# Shaping a minibinder to a nucleotidyltransferase surface

A tyrosine sits midway along a helix of the target, a nucleotidyltransferase domain-containing protein from Chloroflexota. Arginines and leucines lie beside it, and an acidic strand and loops complete the site. All structures and binding outcomes described here come from computer prediction, not from measurement.

Target sequence: MSTEQGRSQRLQAIVETIVQVARPERVILFGSRAKGTARGESDYDFLVVVRGIRNGREVSRRIYRALLDRKVGAAVDVVVVDAGTLEQHRESPFYIYRQALQEGRVFYDHGRV

Starting design, a 74-residue minibinder: SNEERIAKLKKLIDQIPEEKLSDRLYNKIMSFLLKYPDKIIDPDKVFEIISKAAENGEDDVDAVLAELRGAVKQ

A model of the two together, with the target as the first chain:
Amino acid sequence: MSTEQGRSQRLQAIVETIVQVARPERVILFGSRAKGTARGESDYDFLVVVRGIRNGREVSRRIYRALLDRKVGAAVDVVVVDAGTLEQHRESPFYIYRQALQEGRVFYDHGRV
Amino acid sequence: SNEERIAKLKKLIDQIPEEKLSDRLYNKIMSFLLKYPDKIIDPDKVFEIISKAAENGEDDVDAVLAELRGAVKQ
Repeated sequence: MSTEQGRSQRLQAIVETIVQVARPERVILFGSRAKGTARGESDYDFLVVVRGIRNGREVSRRIYRALLDRKVGAAVDVVVVDAGTLEQHRESPFYIYRQALQEGRVFYDHGRV
Repeated sequence: SNEERIAKLKKLIDQIPEEKLSDRLYNKIMSFLLKYPDKIIDPDKVFEIISKAAENGEDDVDAVLAELRGAVKQ
């Protein structure tokens, strides 16, 4: 079906845009789309791990602005985190990081190409 | 063209001081707009909604998204 092919192309375009803008260490898809429970218009949830940032606001806003040009056609939620901050809190139940690391699917890892 | 409308909207949103929109609200607004790339027919109307939320210090994401749905619905 072209619907499944279209979703795959959309996911690839989103990941490519994130990588181009953020130059991340990793891009991790999590939530319903990573678990295979997503239906139709479900959000894409990404954890974007970047080294050497003070906070993710500027990076996140650059990602969203670039995604608008890509005509994505789906809601995309992006959480940008510094690599050191992620490691400091990776087991904490108070952050989305643990969930993303436990159930997520890695779509980009600059050390594993 | 739709590309021109998106470019206009991005330029208008850039005029909003960074601190006027919480990260949560900004991200949810942008995530919503990503769903409807070809439905942003009136960027000035979309900007009015976002700008009003910023000026009022609005923190009710669902209320803002409901207004945006009215502006992009078709």

The binder's first two helices face this tyrosine, Tyr64, and its neighbours. Every binder residue discussed is numbered 37 or lower, and every target residue 41 or higher. Each variant is built on and compared with the working design, the best so far, and its substitutions are kept only if predicted binding improves.

## The end of helix 2

Bearing the Pro37 to Asp substitution, the binder is predicted to bind the target more strongly. Proline rests against the target's loop at Lys71 and Gly73. Aspartate keeps the Lys71 contact and adds a hydrogen bond to the Val72 backbone, which proline cannot offer and which may explain the gain. Farther away, binder Glu18 gains a backbone hydrogen bond to Arg57. This variant becomes the working design.

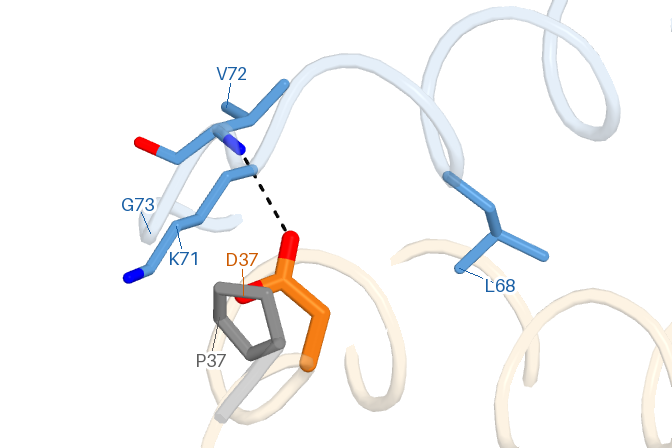
Pro37 to Asp near Lys71, Val72 and Gly73, with the old side chain gray, the new one orange and target residues blue. Only one of the repeated predictions is pictured each time, with dashes for its possible hydrogen bonds; only those that persist from model to model count as bonds in the text.

## Helix 2 and the nonpolar patch

The variant combining Glu18 to Thr, Lys28 to Phe and Leu34 to Val is predicted to associate far less readily. Leu34 lies across the target's Tyr64, Leu67, Leu68 and Val76, whereas the shorter valine reaches only Leu67. Phe28 gives up lysine's salt bridge to Asp77. Either loss could outweigh the hydrogen bond Thr18 adds to Arg61.

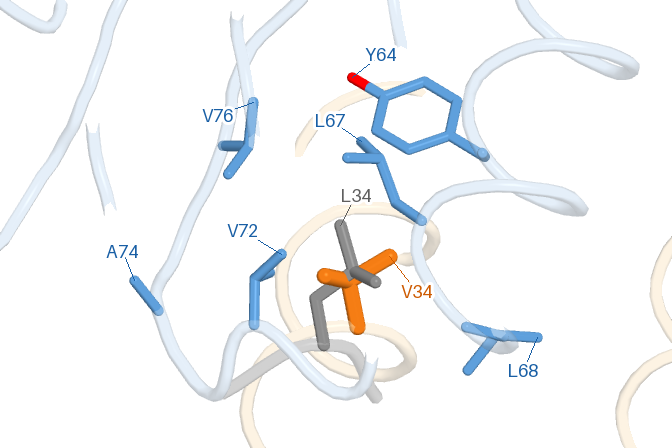
Leu34 to Val beside target Tyr64, Leu67, Leu68 and Val76.

There is reason to expect that Glu19 to Tyr, Lys28 to Ile and Leu34 to Phe together make binding much weaker. The binder can no longer be placed reliably, so there are no new contacts to interpret. Loop residue Glu19 only grazes Arg57 beforehand, making the changes at 28 and 34 the likelier causes.

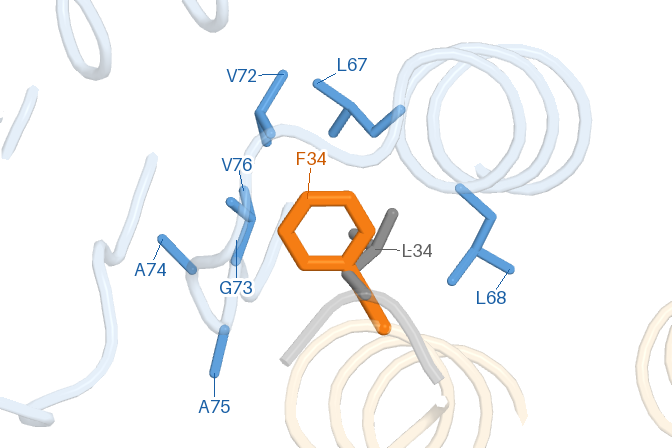
Leu34 to Phe near target Leu67, Leu68 and Val76.

With Ile16 to Leu, Glu18 to Met and Leu34 to Asn, predicted affinity comes out far behind. Position 16 has no lasting target contact either way, and Met18 moves from Arg57 to Arg61. Asn34 hydrogen-bonds to the Leu68 backbone but leaves Tyr64 and Val76, while binder Asp37 loses its hold on the loop. A polar amide is probably a poor cover for this greasy patch.

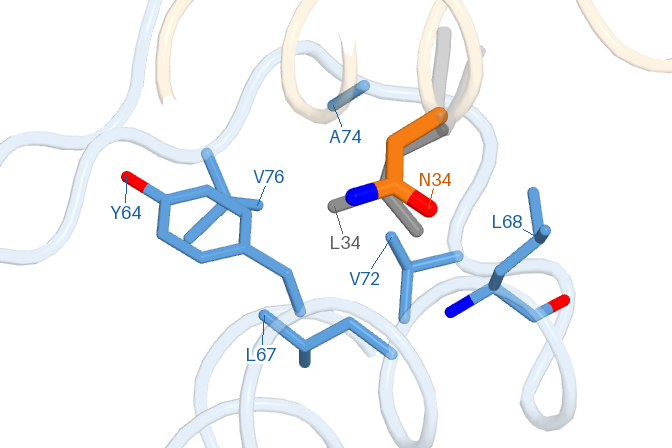
Leu34 to Asn among target Tyr64, Leu67, Leu68 and Val76.

What Met30 to Ser produces in the model is much weaker binding. Methionine, in the middle of helix 2, spans the target's Tyr64 and Leu68, while serine touches only Tyr64. Binder Ile6 also leaves Leu68, and Asp37 leaves the loop. This lone substitution accounts for the drop, suggesting that the long nonpolar side chain helps seat its neighbours.

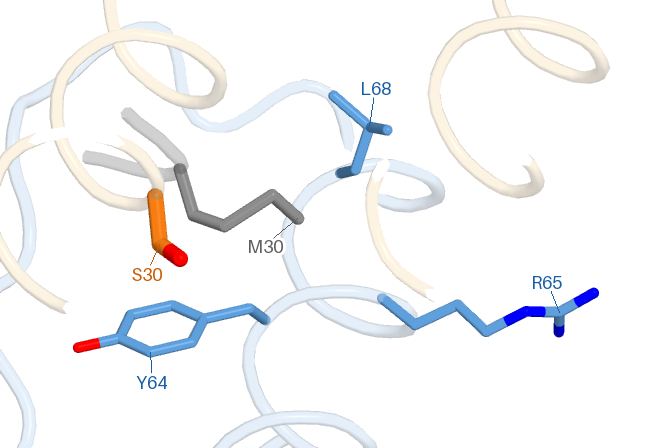
Met30 to Ser facing target Tyr64, Arg65 and Leu68.

## Along the arginine-rich helix

Combining Pro17 to Ala, Tyr26 to Phe and Leu33 to Ile in the binder is expected to raise affinity. At the end of helix 1, Pro17 makes no lasting contact, but alanine nestles against Arg57 and Arg61 and forms a backbone hydrogen bond to Arg57. The ring at 26 shifts from Arg61 to Arg57 and Tyr64, and Ile33 stays clear of the target. Binder Leu9 gains Leu68 and Ile13 gains Tyr64, so helix 1 may sit more snugly. No single substitution can be credited, and all three enter the working design.

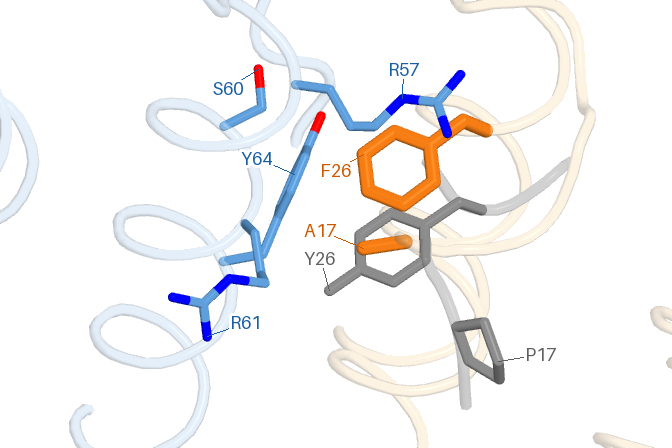
Tyr26 to Phe and Pro17 to Ala near target Arg57, Arg61 and Tyr64.

Bearing Lys10 to Arg, Ile13 to Trp and Ala17 to Glu, the binder is predicted to bind far less strongly. Arg10 keeps the salt bridge to Asp69 but loses the backbone hydrogen bond to Arg65. Ile13 fits against Tyr64, Arg65 and Leu68, whereas tryptophan merely brushes Arg61, and Glu17 disengages. The larger side chains may keep helix 1 from lying close.

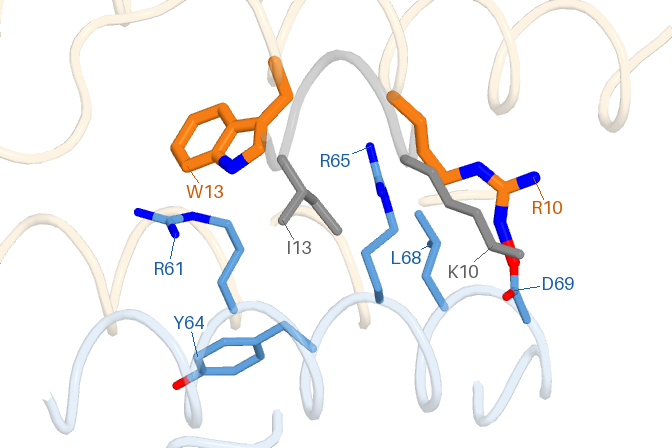
Lys10 to Arg and Ile13 to Trp opposite target Arg61, Tyr64, Arg65, Leu68 and Asp69.

The variant with Lys10 to Gln, Asn27 to Ala and Lys28 to Arg is predicted to associate less readily. Gln10 hydrogen-bonds to Arg65 but has no charge to pair with Asp69. Ala27 drops asparagine's hydrogen bonds to Tyr64 and the Val78 backbone. Arg28, although positive, hardly reaches Asp43 and Asp77, both salt-bridged by Lys28 in the working design. These polar losses plausibly add up.

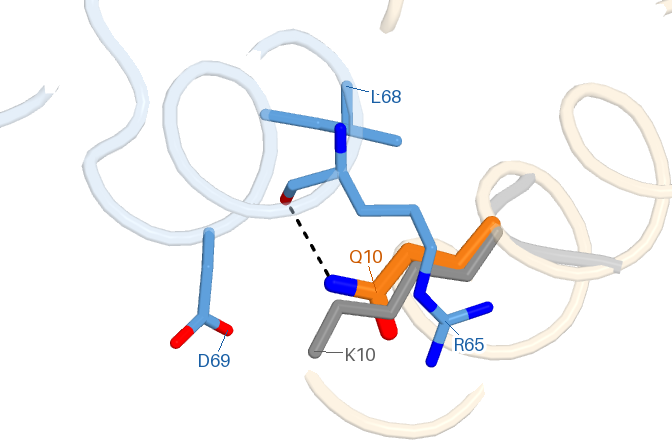
Lys10 to Gln beside target Arg65, Leu68 and Asp69.

## The acidic edge and helix 1

There is reason to expect that Ala17 to Leu, Lys28 to Ile and Lys35 to Glu make binding weaker. Leu17 still touches Arg57 and Arg61 but loses the backbone hydrogen bond. Ile28 abandons the aspartates, and Glu35 stays on Ala74 and Ala75 without lysine's salt bridge to Glu41. Replacing both lysines probably suits this acidic edge poorly.

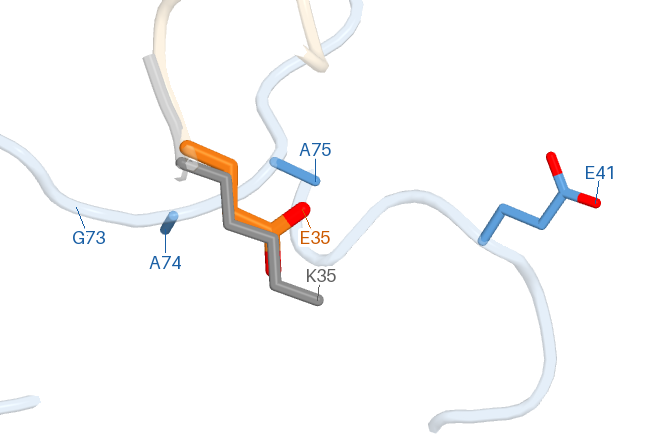
Lys35 to Glu near target Glu41, Ala74 and Ala75.

With Ile6 to Trp, Ile13 to Glu and Leu21 to Trp, modelled affinity comes out far behind. Trp6 finds no partner where isoleucine had only a glancing one, and Trp21 preserves the loop's backbone hydrogen bond to Arg57. Glu13 trades nonpolar packing for a salt bridge to Arg61, and binder Leu9 leaves Leu68. The new charge pair seems not to repay the lost packing.

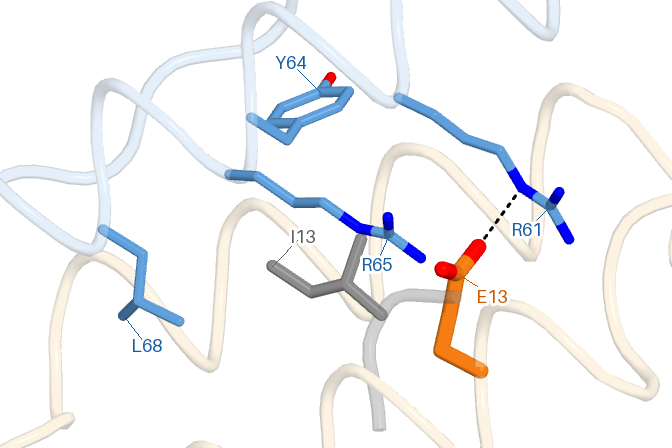
Ile13 to Glu among target Arg61, Tyr64, Arg65 and Leu68.

What Lys10 to Pro, Ile16 to Thr and Leu34 to Met produce is much weaker predicted binding. No dependable bound arrangement emerges, so contacts cannot explain the result. Proline could disrupt helix 1, besides removing the partner of Asp69, but the other substitutions may contribute.

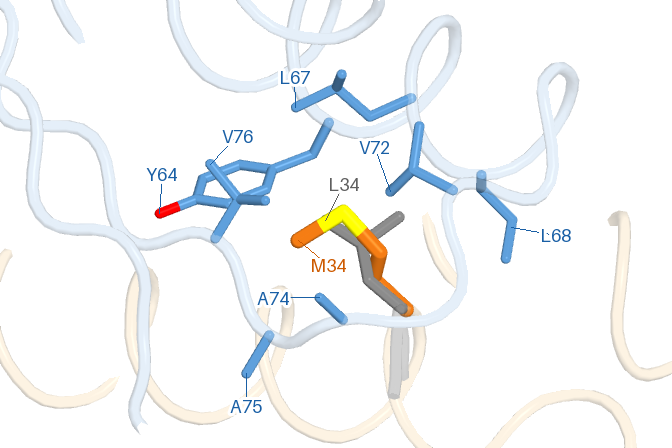
Leu34 to Met near target Tyr64, Leu67, Leu68 and Val76.

Introducing Asp14 to Asn, Ala17 to Ser and Lys35 to Gln is expected to leave affinity about intact. Asn14 replaces salt bridges to Arg61 and Arg65 with a hydrogen bond to Arg61, and still leans on Arg65. The small Ser17 keeps the backbone hydrogen bond to Arg57. Gln35 lets go of Glu41 but stays on Ala74 and Ala75. The charges at 14 and 35 thus appear dispensable, and the working design stands.

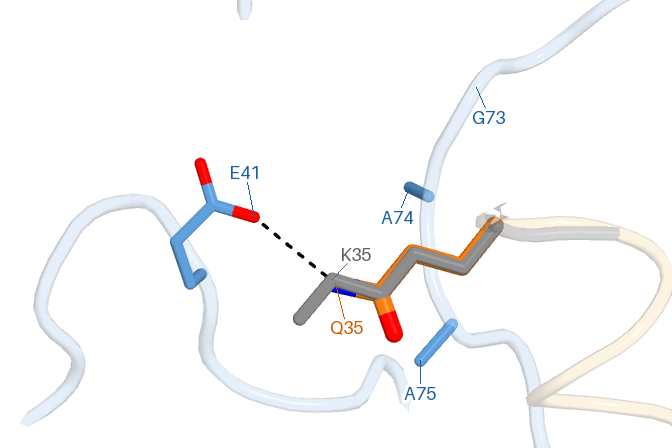
Lys35 to Gln beside target Glu41, Ala74 and Ala75.

## Around the target's Leu68

Bearing Asp37 to Trp, the binder is predicted to bind with roughly unchanged strength. In the present working design, Asp37 only skims Leu68 and Lys71. Tryptophan lies against both, yet the added contact brings no evident gain, perhaps because it falls at the exposed rim. Aspartate stays.

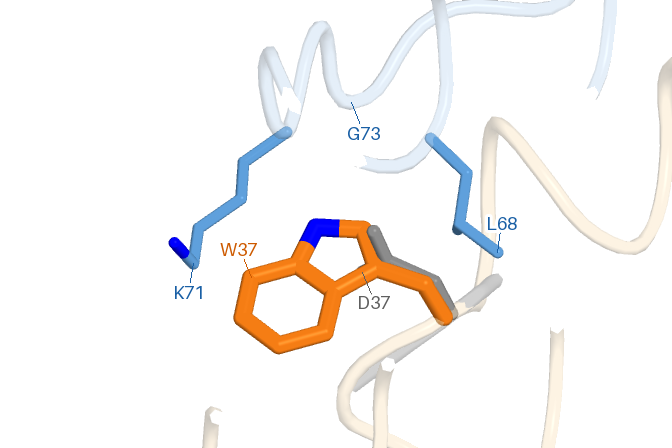
Asp37 to Trp near target Leu68, Lys71 and Gly73.

The Ile13 to Val variant is predicted to associate about as readily as the working design. Valine keeps Arg65 but falls short of Tyr64 and Leu68. Those contacts therefore seem optional, and the earlier tryptophan and glutamate variants may have suffered from bulk, charge or their accompanying substitutions. Isoleucine is retained.

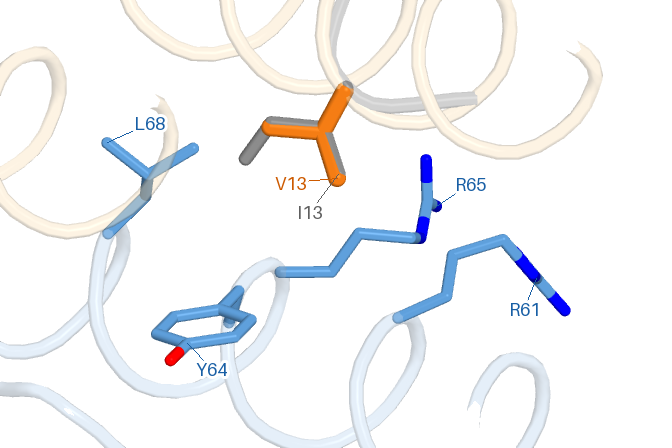
Ile13 to Val facing target Tyr64, Arg65 and Leu68.

There is reason to expect that Asp14 to Arg, Ala17 to Leu and Leu34 to Met make binding much weaker. The binder shifts on the target. Arg14 loses aspartate's salt bridges and brings positive charge up against Arg65, while Leu17 detaches. Met34 retains all of leucine's packing partners, so the trouble may lie in helix 1.

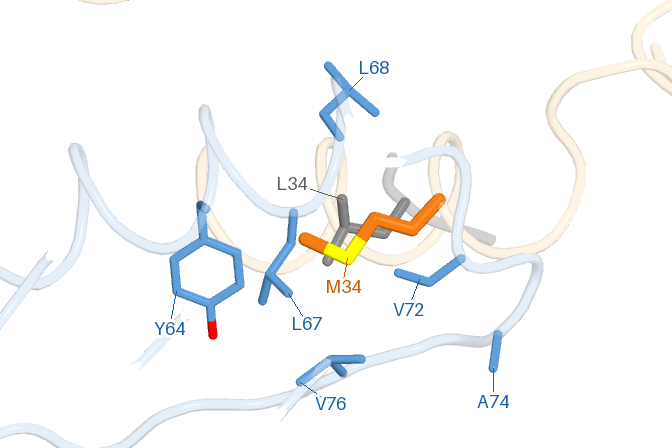
Leu34 to Met against target Tyr64, Leu67, Leu68 and Val76.

With Lys10 to Asp, Phe26 to Val and Leu34 to His, predicted affinity comes out far behind. Asp10 pairs with Arg65 instead of Asp69, and Val26 no longer reaches Tyr64. His34 hydrogen-bonds to the backbone of Ala74 and Val76 but leaves Leu68. Again, new polar bonds seem not to compensate for lost nonpolar cover.

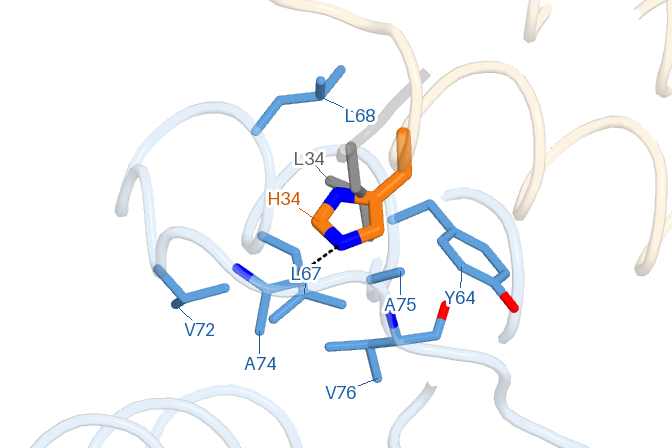
Leu34 to His near target Tyr64, Leu67, Leu68, Ala74 and Val76.

What Asn2 to Glu, Ile6 to Gln and Ile13 to Val produce is essentially unaltered predicted binding. Position 2, near the binder's N-terminus, goes from grazing Lys71 to no contact, and Gln6 hydrogen-bonds to that lysine. Val13 again touches only Arg65, and binder Leu9 leaves Leu68. The start of helix 1 appears forgiving, and the working design is unchanged.

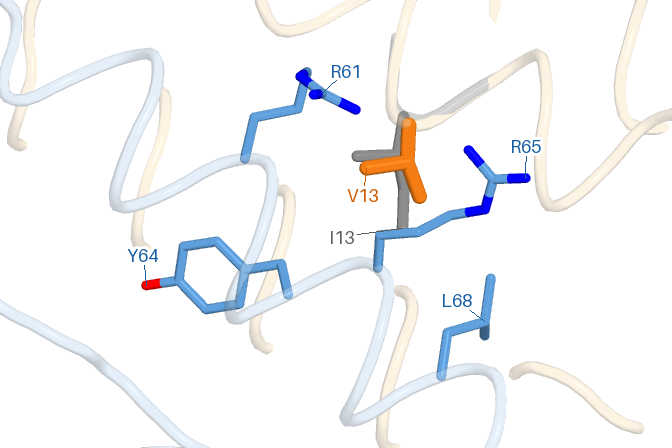
Ile13 to Val near target Arg61, Tyr64, Arg65 and Leu68.

## What the target wants from a binder

The best design carries Pro17 to Ala, Tyr26 to Phe, Leu33 to Ile and Pro37 to Asp. It has a confidently modelled interface and is predicted to bind far better than the starting design.

Final sequence: SNEERIAKLKKLIDQIAEEKLSDRLFNKIMSFILKYDDKIIDPDKVFEIISKAAENGEDDVDAVLAELRGAVKQ

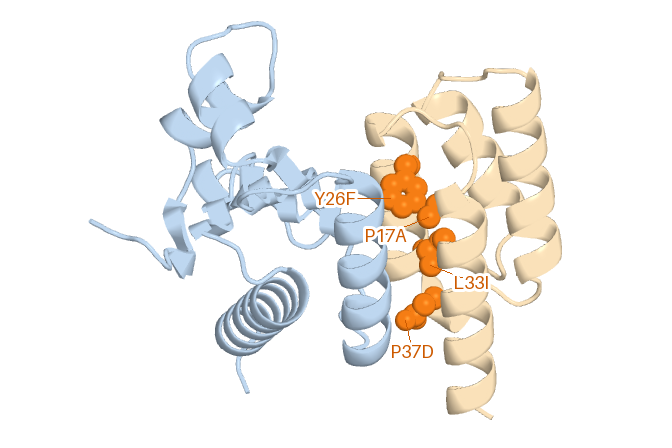
The final complex, with the target pale blue, the binder pale orange and side chains that differ from the start shown as orange spheres.

The predictions favor nonpolar cover over the target's Tyr64, Leu67, Leu68 and Val76, supplied by binder Met30, Leu34 and Phe26. The evidence for Met30 is the most direct. Every variant replacing Leu34 is predicted to bind much worse, though each carries other substitutions too.

Along the arginine-rich helix, they favor a compact aliphatic residue at binder position 13, a small one such as Ala or Ser at 17, and Asp or Asn at 14. Around this core, they favor Lys10 for Asp69, Lys28 for Asp43 and Asp77, and Asn27 for Tyr64 and the strand backbone, although none is tested alone. Positions 2, 6 and 35 tolerate some change, and 37 accepts Asp or Trp.

The predictions argue against shortening Met30, placing polar groups at 34, crowding 13 or 17, and putting positive charge at 14. An added hydrogen bond or salt bridge is unlikely to help if it costs the central packing.